The target is Immunity protein 8, from Eubacteriales, or possibly one domain of it.

Target sequence: MEDIFYLSTKKINVKDINKIAEKVNVKSTFIPKTLDVLEIEYCDGITASWFNMSLCEFQEPEDEKFLNDNKIEAVFCISHHPRNLKIIMPHIKNVLKEYGGWIGNDNEKFQPWFNLENIESFEYQI

Starting nanobody, numbered sequentially along the chain: EVQLVESGGGLVQAGGSLRLSCVASGITLNDYFTAWYRQPPGNERDWVATIHKKYVFYADSVKGRFTVSRDNAKNTLYLQMNSLEPEDTATYYCWDHENKIWGQGTLVTVSS

Backbone model:
């Protein structure tokens, strides 16, 4: 499993992400009662989890300060198998279209970031 | 085969501390979503804490009192519980999200 991150200045919950998943006609979605996560099957055998980390306690003070300085109100960890990311991209692009924000990486300060304008650069790398 | 085995439960007085351990076997802990849950007597299983890589999450009822951590060299998840209250009495379970597997549980009893 690998992670990418969705970051936005708007307050977004798992139900908002699920609404966009419905617009791109994913096979099924599930929001468990106890975890703040959206489980998605995009098509047969292609799944990902969108963990809401917006209230996460970050152990690195630099990460928390960075998010606050950039007025980030939502952070989601998109946990996926490496081969599945191209199938997930239509959902990601529609989330960026509706709520703005960026796709970030599992690096310091989530760098590098890609917005809707330059997301094609990220796609070509996958 | 993946197995999760909890330990460290017991009887403790209110205000006391306890450290629970969850040892994983059949996989190497890879910093992927691993959680603690608890089931109070006669109640449903409630989420307590989650750790994923350097990211930690806590239920409001345990924030500031409980600390989740992981030791990858020992393939072990920990829950440090401080300032225990009688309402913390429960069987505590660890959960591995990737494999969808529960541990057997360890009983914590907090007395007045």
């Amino acid at each position: 499993m690998e992670d990418i991150f969705y970051l936005s200045t708007k307050k977004i919950n798992v139900k908002d992400i699920n609404k966009i998943a419905e617009k791109v006609n994913v096979k099924s979605t599930f929001i468990p009662k106890t975890l703040d996560v959206l489980e998605i099957e995009y098509c047969d055998g292609i799944t990902a989890s969108w963990f809401n980390m917006s209230l996460c306690e970050f152990q690195e003070p630099e990460d928390e300060k960075f998010l606050n300085d950039n007025k980030i109100e939502a952070v989601f960890c998109i946990s996926h198998h490496p081969r599945n990311l191209k199938i997930i991209m239509p959902h990601i692009k529609n989330v960026l279209k509706e709520y703005g924000g960026w796709i970030g990486n599992d690096n310091e300060k989530f760098q590098p970031w890609f917005n809707l304008e330059n997301i094609e650069s990220f796609e070509y790398q996958i | 085969e993946v197995q999760l085995v909890e330990s460290g439960g017991g009887l403790v007085q209110a205000g006391g501390s306890l450290r629970l351990s969850c040892v994983a076997s059949g996989i190497t802990l890879n910093d992927y979503f691993t959680a603690w849950y608890r089931q109070p007597p006669g109640n449903e299983r409630d989420w307590v804490a989650t750790i994923h890589k350097k990211y930690v999450f806590y239920a409001d009822s345990v924030k500031g009192r409980f600390t989740v951590s992981r030791d990858n060299a020992k393939n072990t998840l920990y829950l440090q519980m401080n300032s225990l209250e009688p309402e913390d009495t429960a069987t505590y379970y660890c959960w591995d999200h990737e494999n969808k597997i529960w541990g057997q549980g360890t009983l914590v009893t907090v007395s007045s």

Every structure and binding effect here is a prediction, drawn from assessing computer-modelled interfaces rather than from measurement.

Trial 1 made three changes to the binder: K54R, Y58R and E98L. In CDR2, K54 had touched the target's E60 and formed a salt bridge with D63, while Y58 lay against the target's E57. E98, in CDR3, had no steady partner.

The trio came out ahead in the prediction and became the working design. R54 kept the lysine's contacts and reached the target's D106 and N107 backbone, R58 formed a salt bridge with E57, and the binder's Y55 gained a hydrogen bond to D106. L98 found no partner. Arginine plausibly suited this acidic surface, though no one change could claim the credit.

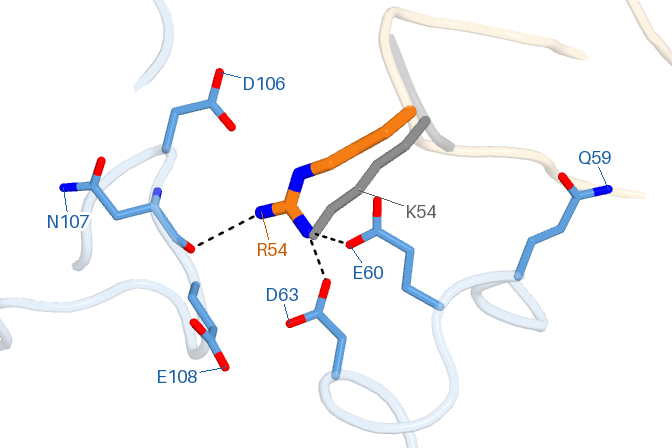
K54R near the target's E60, D63, D106 and N107, with the old side chain gray, the new one orange and target residues blue. These views use one predicted model apiece and draw its polar contacts as dashes; the description keeps to bonds found in a majority of the models.

Trial 2 combined K53N, Y55Q and R58G, all in CDR2. K53 had paired with the target's D3 and D106, and R58 with E57. Y55 had nestled among the target's F5, M53, F58 and F110 while bonding to D106.

This design ranked far worse, and the model could not place it reliably. Giving up positive charges and an aromatic ring together probably removed much of the loop's grip.

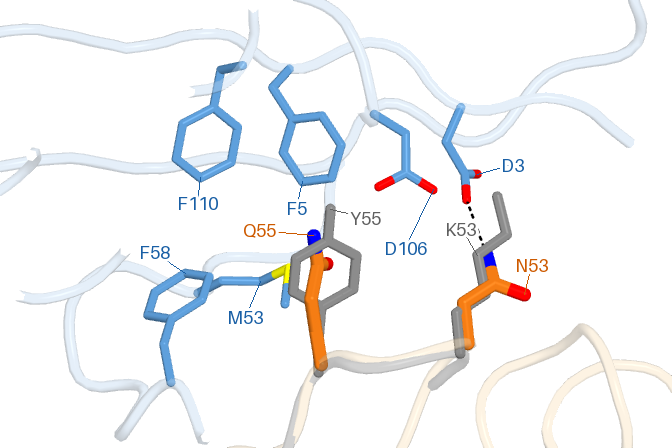
Y55Q and K53N with the target's D3, F5, M53, F58, D106 and F110.

Trial 3 tried R58K alone, at the arginine that lay along the target's E57 and formed a salt bridge with it.

Predicted affinity decreased. Lysine still touched E57, but the salt bridge was gone. Positive charge alone was apparently not enough, and arginine's longer reach and broad tip may have mattered.

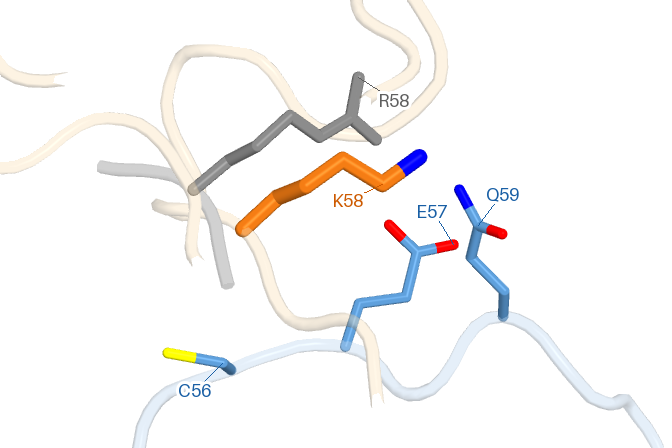
R58K beside the target's C56, E57 and Q59.

In trial 4 the changes were Y55I, R58E and W95I. Y55 had occupied the hydrophobic patch around the target's F5 and F58, R58 had paired with E57, and W95, in CDR3, had rested on the target's L35.

The combination fell far behind in the prediction, with no dependable binding arrangement. Glutamate might have repelled E57, and both isoleucines offered less surface than the rings they replaced, but these effects could not be separated.

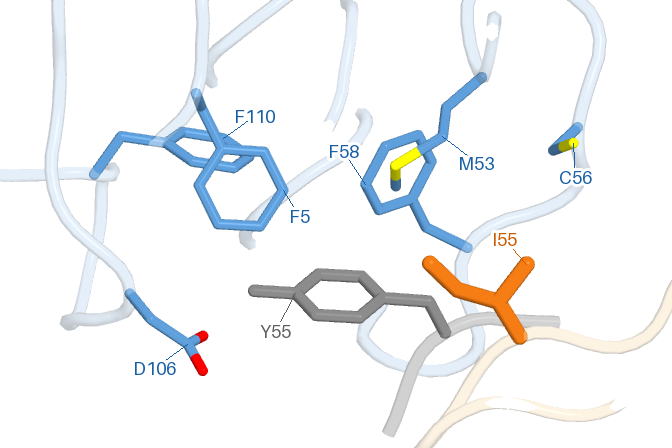
Y55I among the target's F5, M53, C56, F58, D106 and F110.

Trial 5 turned to CDR1 with F33L. The phenylalanine had sat against the target's F51 and C77.

Leucine ranked worse. It held on to F51 but missed C77. Elsewhere the binder's F57 picked up the target's F51, while H97 lost it and R54 lost E60 and N107. The smaller side chain seemed to underfill the site.

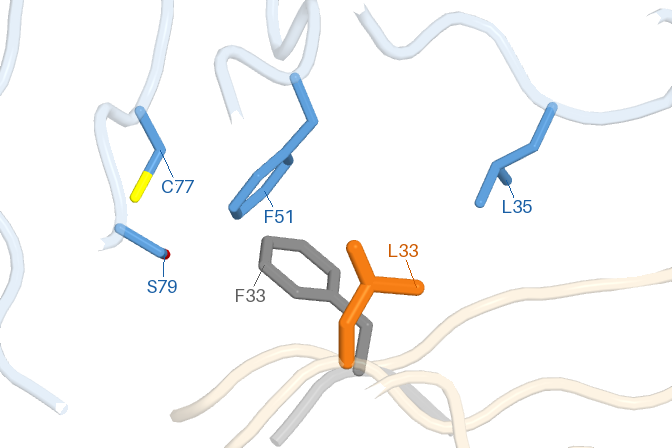
F33L with the target's L35, F51, C77 and S79.

Trial 6 brought together Y32K, F33Y and Y55R. Y32 had touched the target's F51 and S79, F33 had touched F51 and C77, and Y55 had filled its hydrophobic patch.

Predicted affinity dropped sharply. K32 bonded only to the backbone of the target's M1, and Y33 traded C77 for M53. R55 kept F58 and F110 and reached the N107 backbone, but lost F5, M53 and D106. The binder's K53 also let go of D3. Poorer hydrophobic packing was a likely cost, though any of the changes could have contributed.

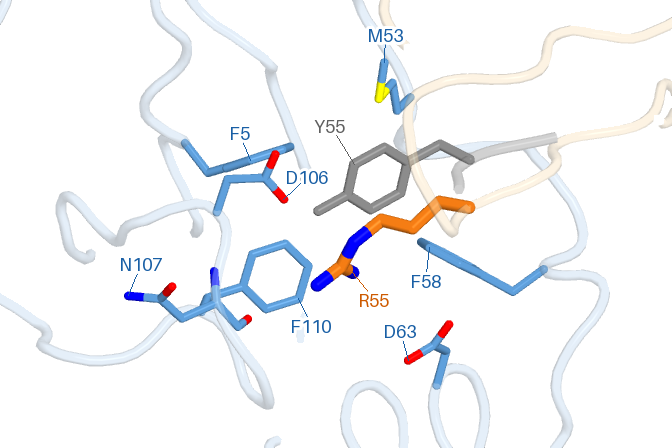
Y55R with the target's F5, M53, F58, D63, D106, N107 and F110.

Trial 7 tested H97K in CDR3. The histidine had leaned on the target's L35 and F51 and formed a hydrogen bond with E39.

The change was predicted to be very harmful. Lysine made a salt bridge with E39 but left L35 and F51, and the binder's K100 lost its own bridge to E39. The new charge seemed merely to displace an existing one, at the price of hydrophobic contact.

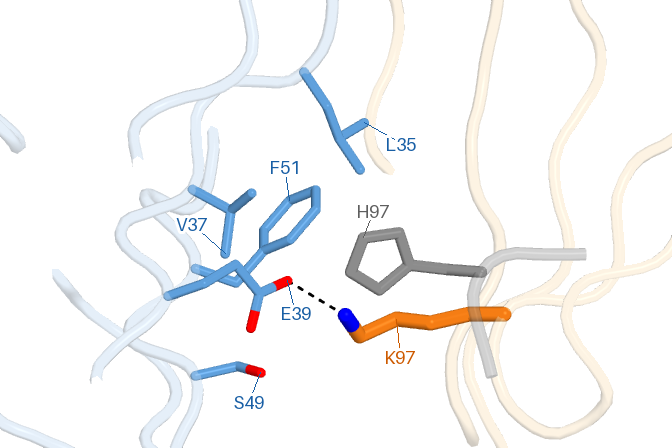
H97K near the target's L35, V37, E39, S49 and F51.

Trial 8 made the change F33V, again replacing the ring that met the target's F51 and C77.

Valine ranked far worse, and no trustworthy complex emerged. Shorter still than leucine, it presumably left even more of the site empty.

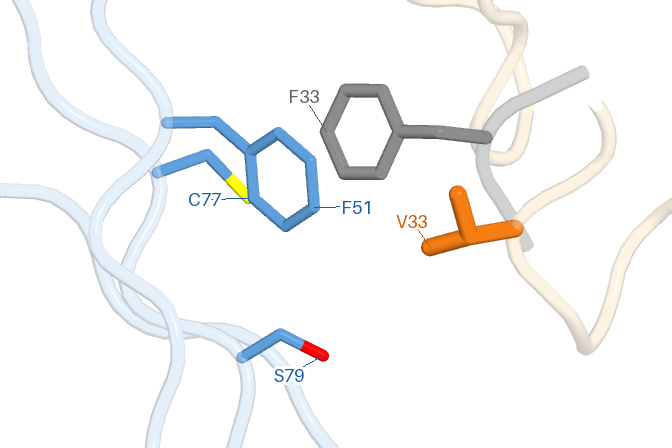
F33V with the target's F51, C77 and S79.

Trial 9 put tryptophan at the same spot, F33W, facing the target's F51 and C77.

Predicted affinity increased, and W33 entered the working design. It kept both contacts and added a hydrogen bond to the target's S79. The binder's H52 settled against D3 and L98 reached M1, although Y32 lost S79 and R54 lost N107. The site appeared to reward a large ring that could also donate a hydrogen bond.

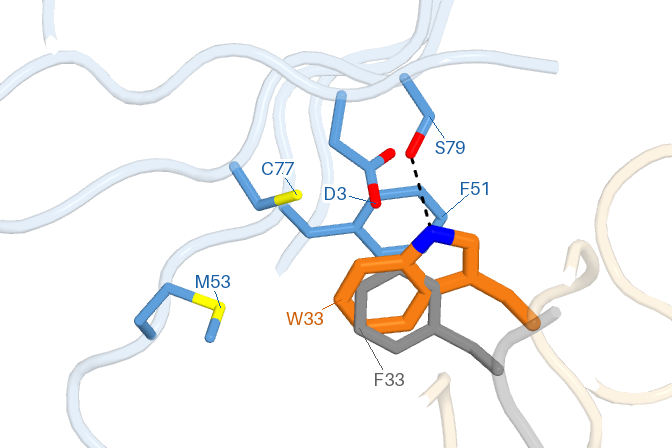
F33W with the target's D3, F51, M53, C77 and S79.

Trial 10 examined Y55V by itself. In the working design, the tyrosine contacted the target's F5, M53, C56 and F58 and bonded to D106.

This one change put the design far behind in the prediction, without a reliable placement on the target. Valine is hydrophobic, but probably too short to span the patch, and it has no hydroxyl to offer D106.

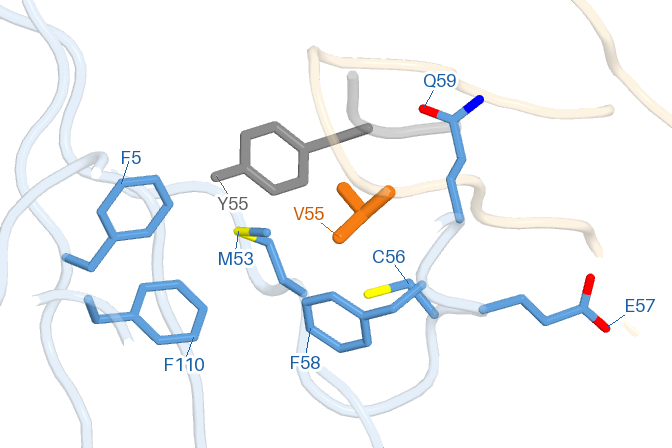
Y55V among the target's F5, M53, C56, E57, F58, Q59 and F110.

Trial 11 was L98M, at the CDR3 leucine that touched the target's M1.

The swap was predicted to be harmless, ranking about the same, and L98 stayed. Methionine kept M1 and also reached the target's F51. That extra contact brought no evident gain, suggesting that either hydrophobic side chain would serve.

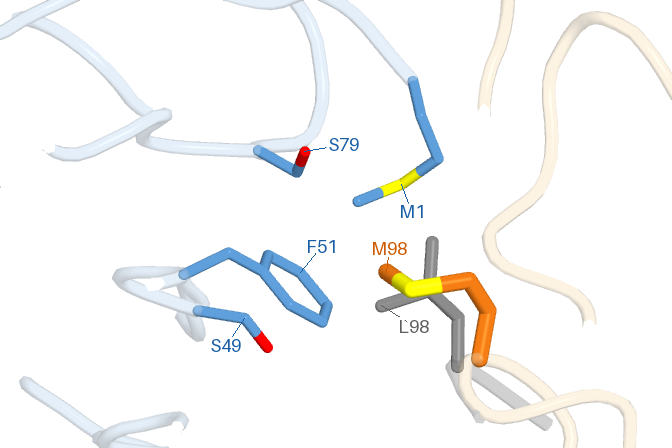
L98M near the target's M1, S49, F51 and S79.

Trial 12 combined F57V, R58N and L98D. The binder's F57 had covered the target's M53, L55 and C56. R58 had held E57 through both backbone and side chain, and L98 had touched M1.

Together they ranked far worse. V57 retained only C56, N58 had a hydrogen bond to E57 but no salt bridge, and D98 had no steady partner. Each position gave something up, so the cost may have been shared.

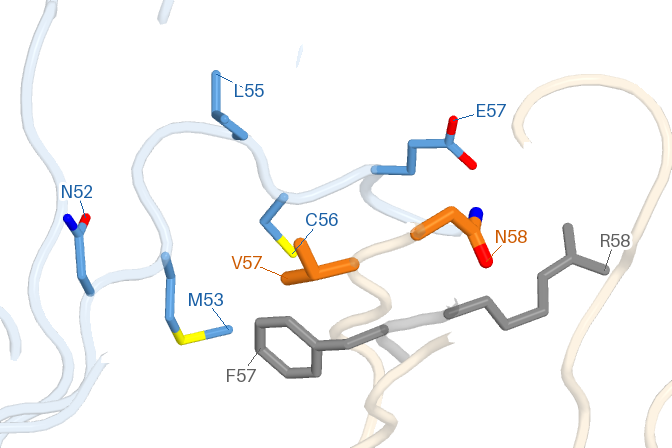
F57V and R58N with the target's N52, M53, L55, C56 and E57.

For trial 13 the changes were D31G, K53N and Y55I. D31, in CDR1, had only grazed the target's M1. K53 had bridged to D3 and D106, and Y55 had sat in its patch beside F5 and F58.

Predicted affinity fell steeply, and the model settled on no credible arrangement. The CDR2 changes were the likelier causes, given how little D31 had touched.

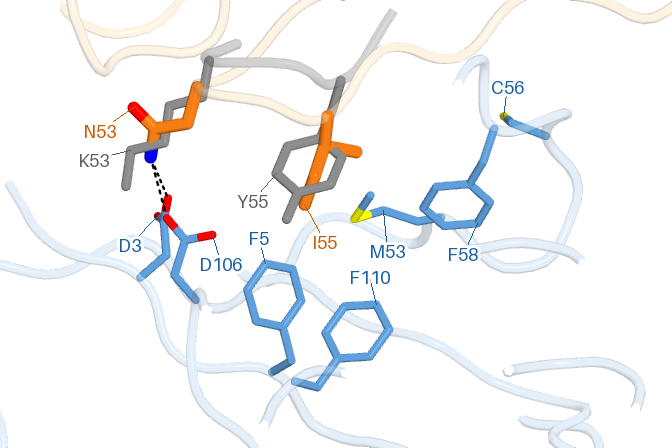
Y55I and K53N with the target's D3, F5, M53, C56, F58, D106 and F110.

Trial 14 added a hydroxyl with F57Y, on the ring lying over the target's M53, L55 and C56.

Tyrosine came out behind in the prediction. It kept M53 and C56 but exchanged the target's L55 for F58. Other contacts shifted too, with the binder's H52 no longer resting against D3 and L98 leaving M1. Accommodating the hydroxyl may have nudged the binder into a poorer fit.

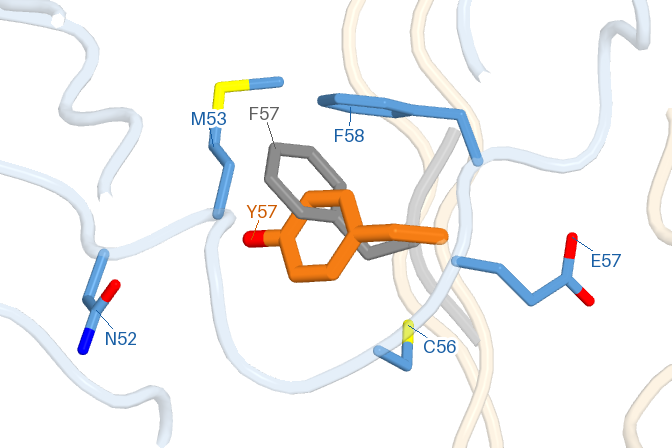
F57Y with the target's N52, M53, C56, E57 and F58, the old binder laid onto the new pose.

Trial 15 tried H97I, replacing the histidine that touched the target's L35 and F51 and hydrogen-bonded to E39.

The change was predicted to be helpful, and I97 joined the working design. Isoleucine gave up E39 but kept L35 and F51, the reverse of what lysine had done. Hydrophobic fit seemed to matter more here than polar bonding, and the binder's K100 still paired with E39.

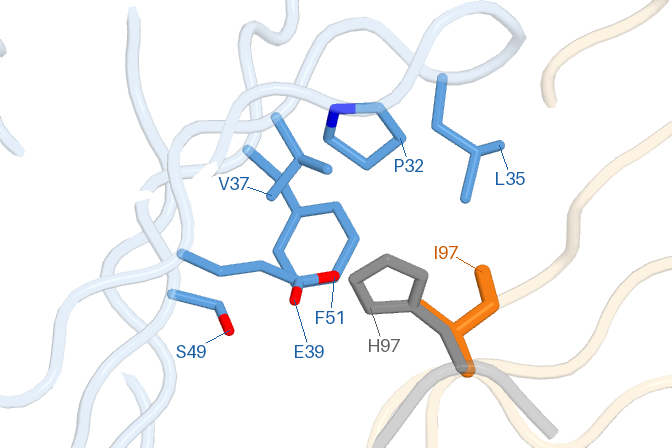
H97I with the target's P32, L35, V37, E39, S49 and F51.

Trial 16 made the changes Y32I, V56T and I97L. Y32 had touched the target's M1, V56 had formed a backbone-to-backbone hydrogen bond with E57, and I97 had met L35 and F51.

This set ranked worse. T56 and L97 preserved their predecessors' contacts, but I32 had no steady partner and the binder's R58 lost its backbone bond to E57. Those losses might explain the decline, although no change was tested alone.

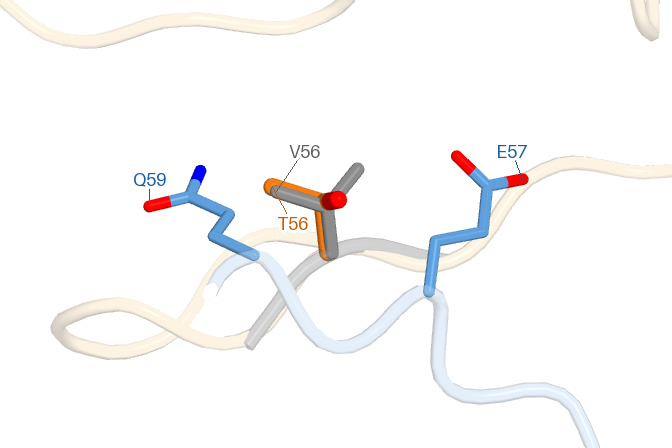
V56T beside the target's E57 and Q59.

Trial 17 tested F57M, once more at the ring covering the target's M53, L55 and C56.

Methionine was predicted to be very harmful. It reached M53 and C56 but not the target's L55, and the binder's Y32 lost M1. The contacts did not fully explain so large a drop. Still, every replacement here had missed L55, suggesting that phenylalanine's shape fitted particularly well.

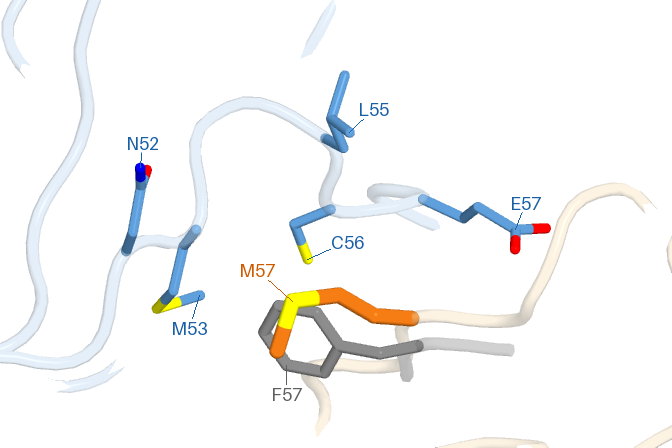
F57M with the target's N52, M53, L55, C56 and E57.

Trial 18 combined T50D, Y55G and K100N. T50, in CDR2, had just brushed the target's L35. Y55 had filled the hydrophobic patch and bonded to D106, and K100 had paired with E39.

The design came out far behind in the prediction. D50 remained marginal, G55 only skimmed the target, and N100 had no steady partner. The binder's K53 also lost D3. Emptying the patch while removing salt bridges probably accounted for the loss.

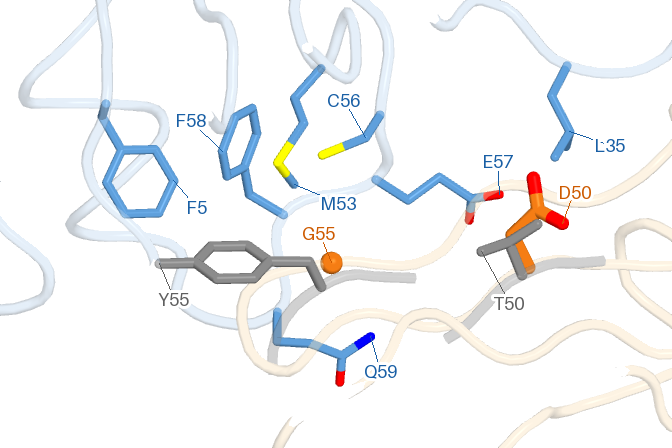
Y55G and T50D with the target's F5, L35, M53, C56, E57, F58 and Q59.

The best design overall was therefore the one from trial 15, carrying F33W, K54R, Y58R, H97I and E98L. It ranked far better than the start, and its interface was modelled with confidence.

Final sequence: EVQLVESGGGLVQAGGSLRLSCVASGITLNDYWTAWYRQPPGNERDWVATIHKRYVFRADSVKGRFTVSRDNAKNTLYLQMNSLEPEDTATYYCWDILNKIWGQGTLVTVSS

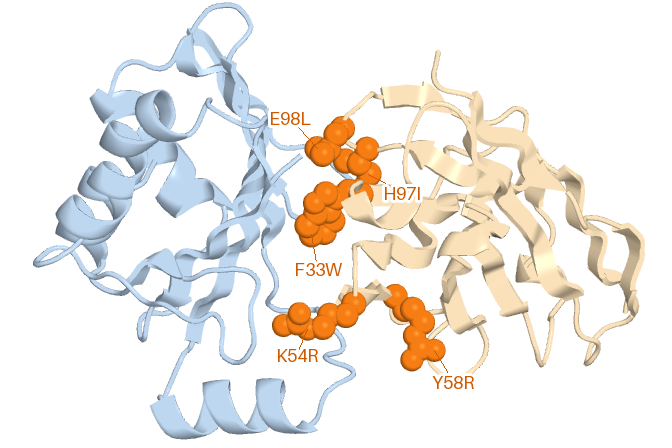
The whole final complex, with the target pale blue, the binder pale orange and side chains that differ from the start as orange spheres.

So what did this target want? The predictions favored well-fitted aromatic rings on its hydrophobic surfaces. At binder position 33, that meant tryptophan, covering the target's F51 and C77 and bonding to S79. At 55 it meant tyrosine, lying among F5, M53, C56 and F58 and bonding to D106. At 57 it meant phenylalanine, over M53, L55 and C56. In CDR3, isoleucine at 97 suited the target's L35 and F51, while 98 accepted leucine or methionine.

Around these, the favored design met the target's acidic residues with positive charges: K53 for D3 and D106, R54 for D63 and D106, R58 for E57, and K100 for E39. Only at 58 was this tested alone, and there arginine ranked above lysine. The binder's H52 bond to D3, its V56 backbone bond to E57, and framework contacts from Y37 and W47 around the target's L35 supported the modelled interface.

The predictions argued against smaller side chains at 33, against replacing Y55 or F57, and against lysine at 97. Designs that stripped positive charges also ranked poorly, though always alongside other changes. Above all, the predictions favored keeping the hydrophobic sites filled, with salt bridges added around them.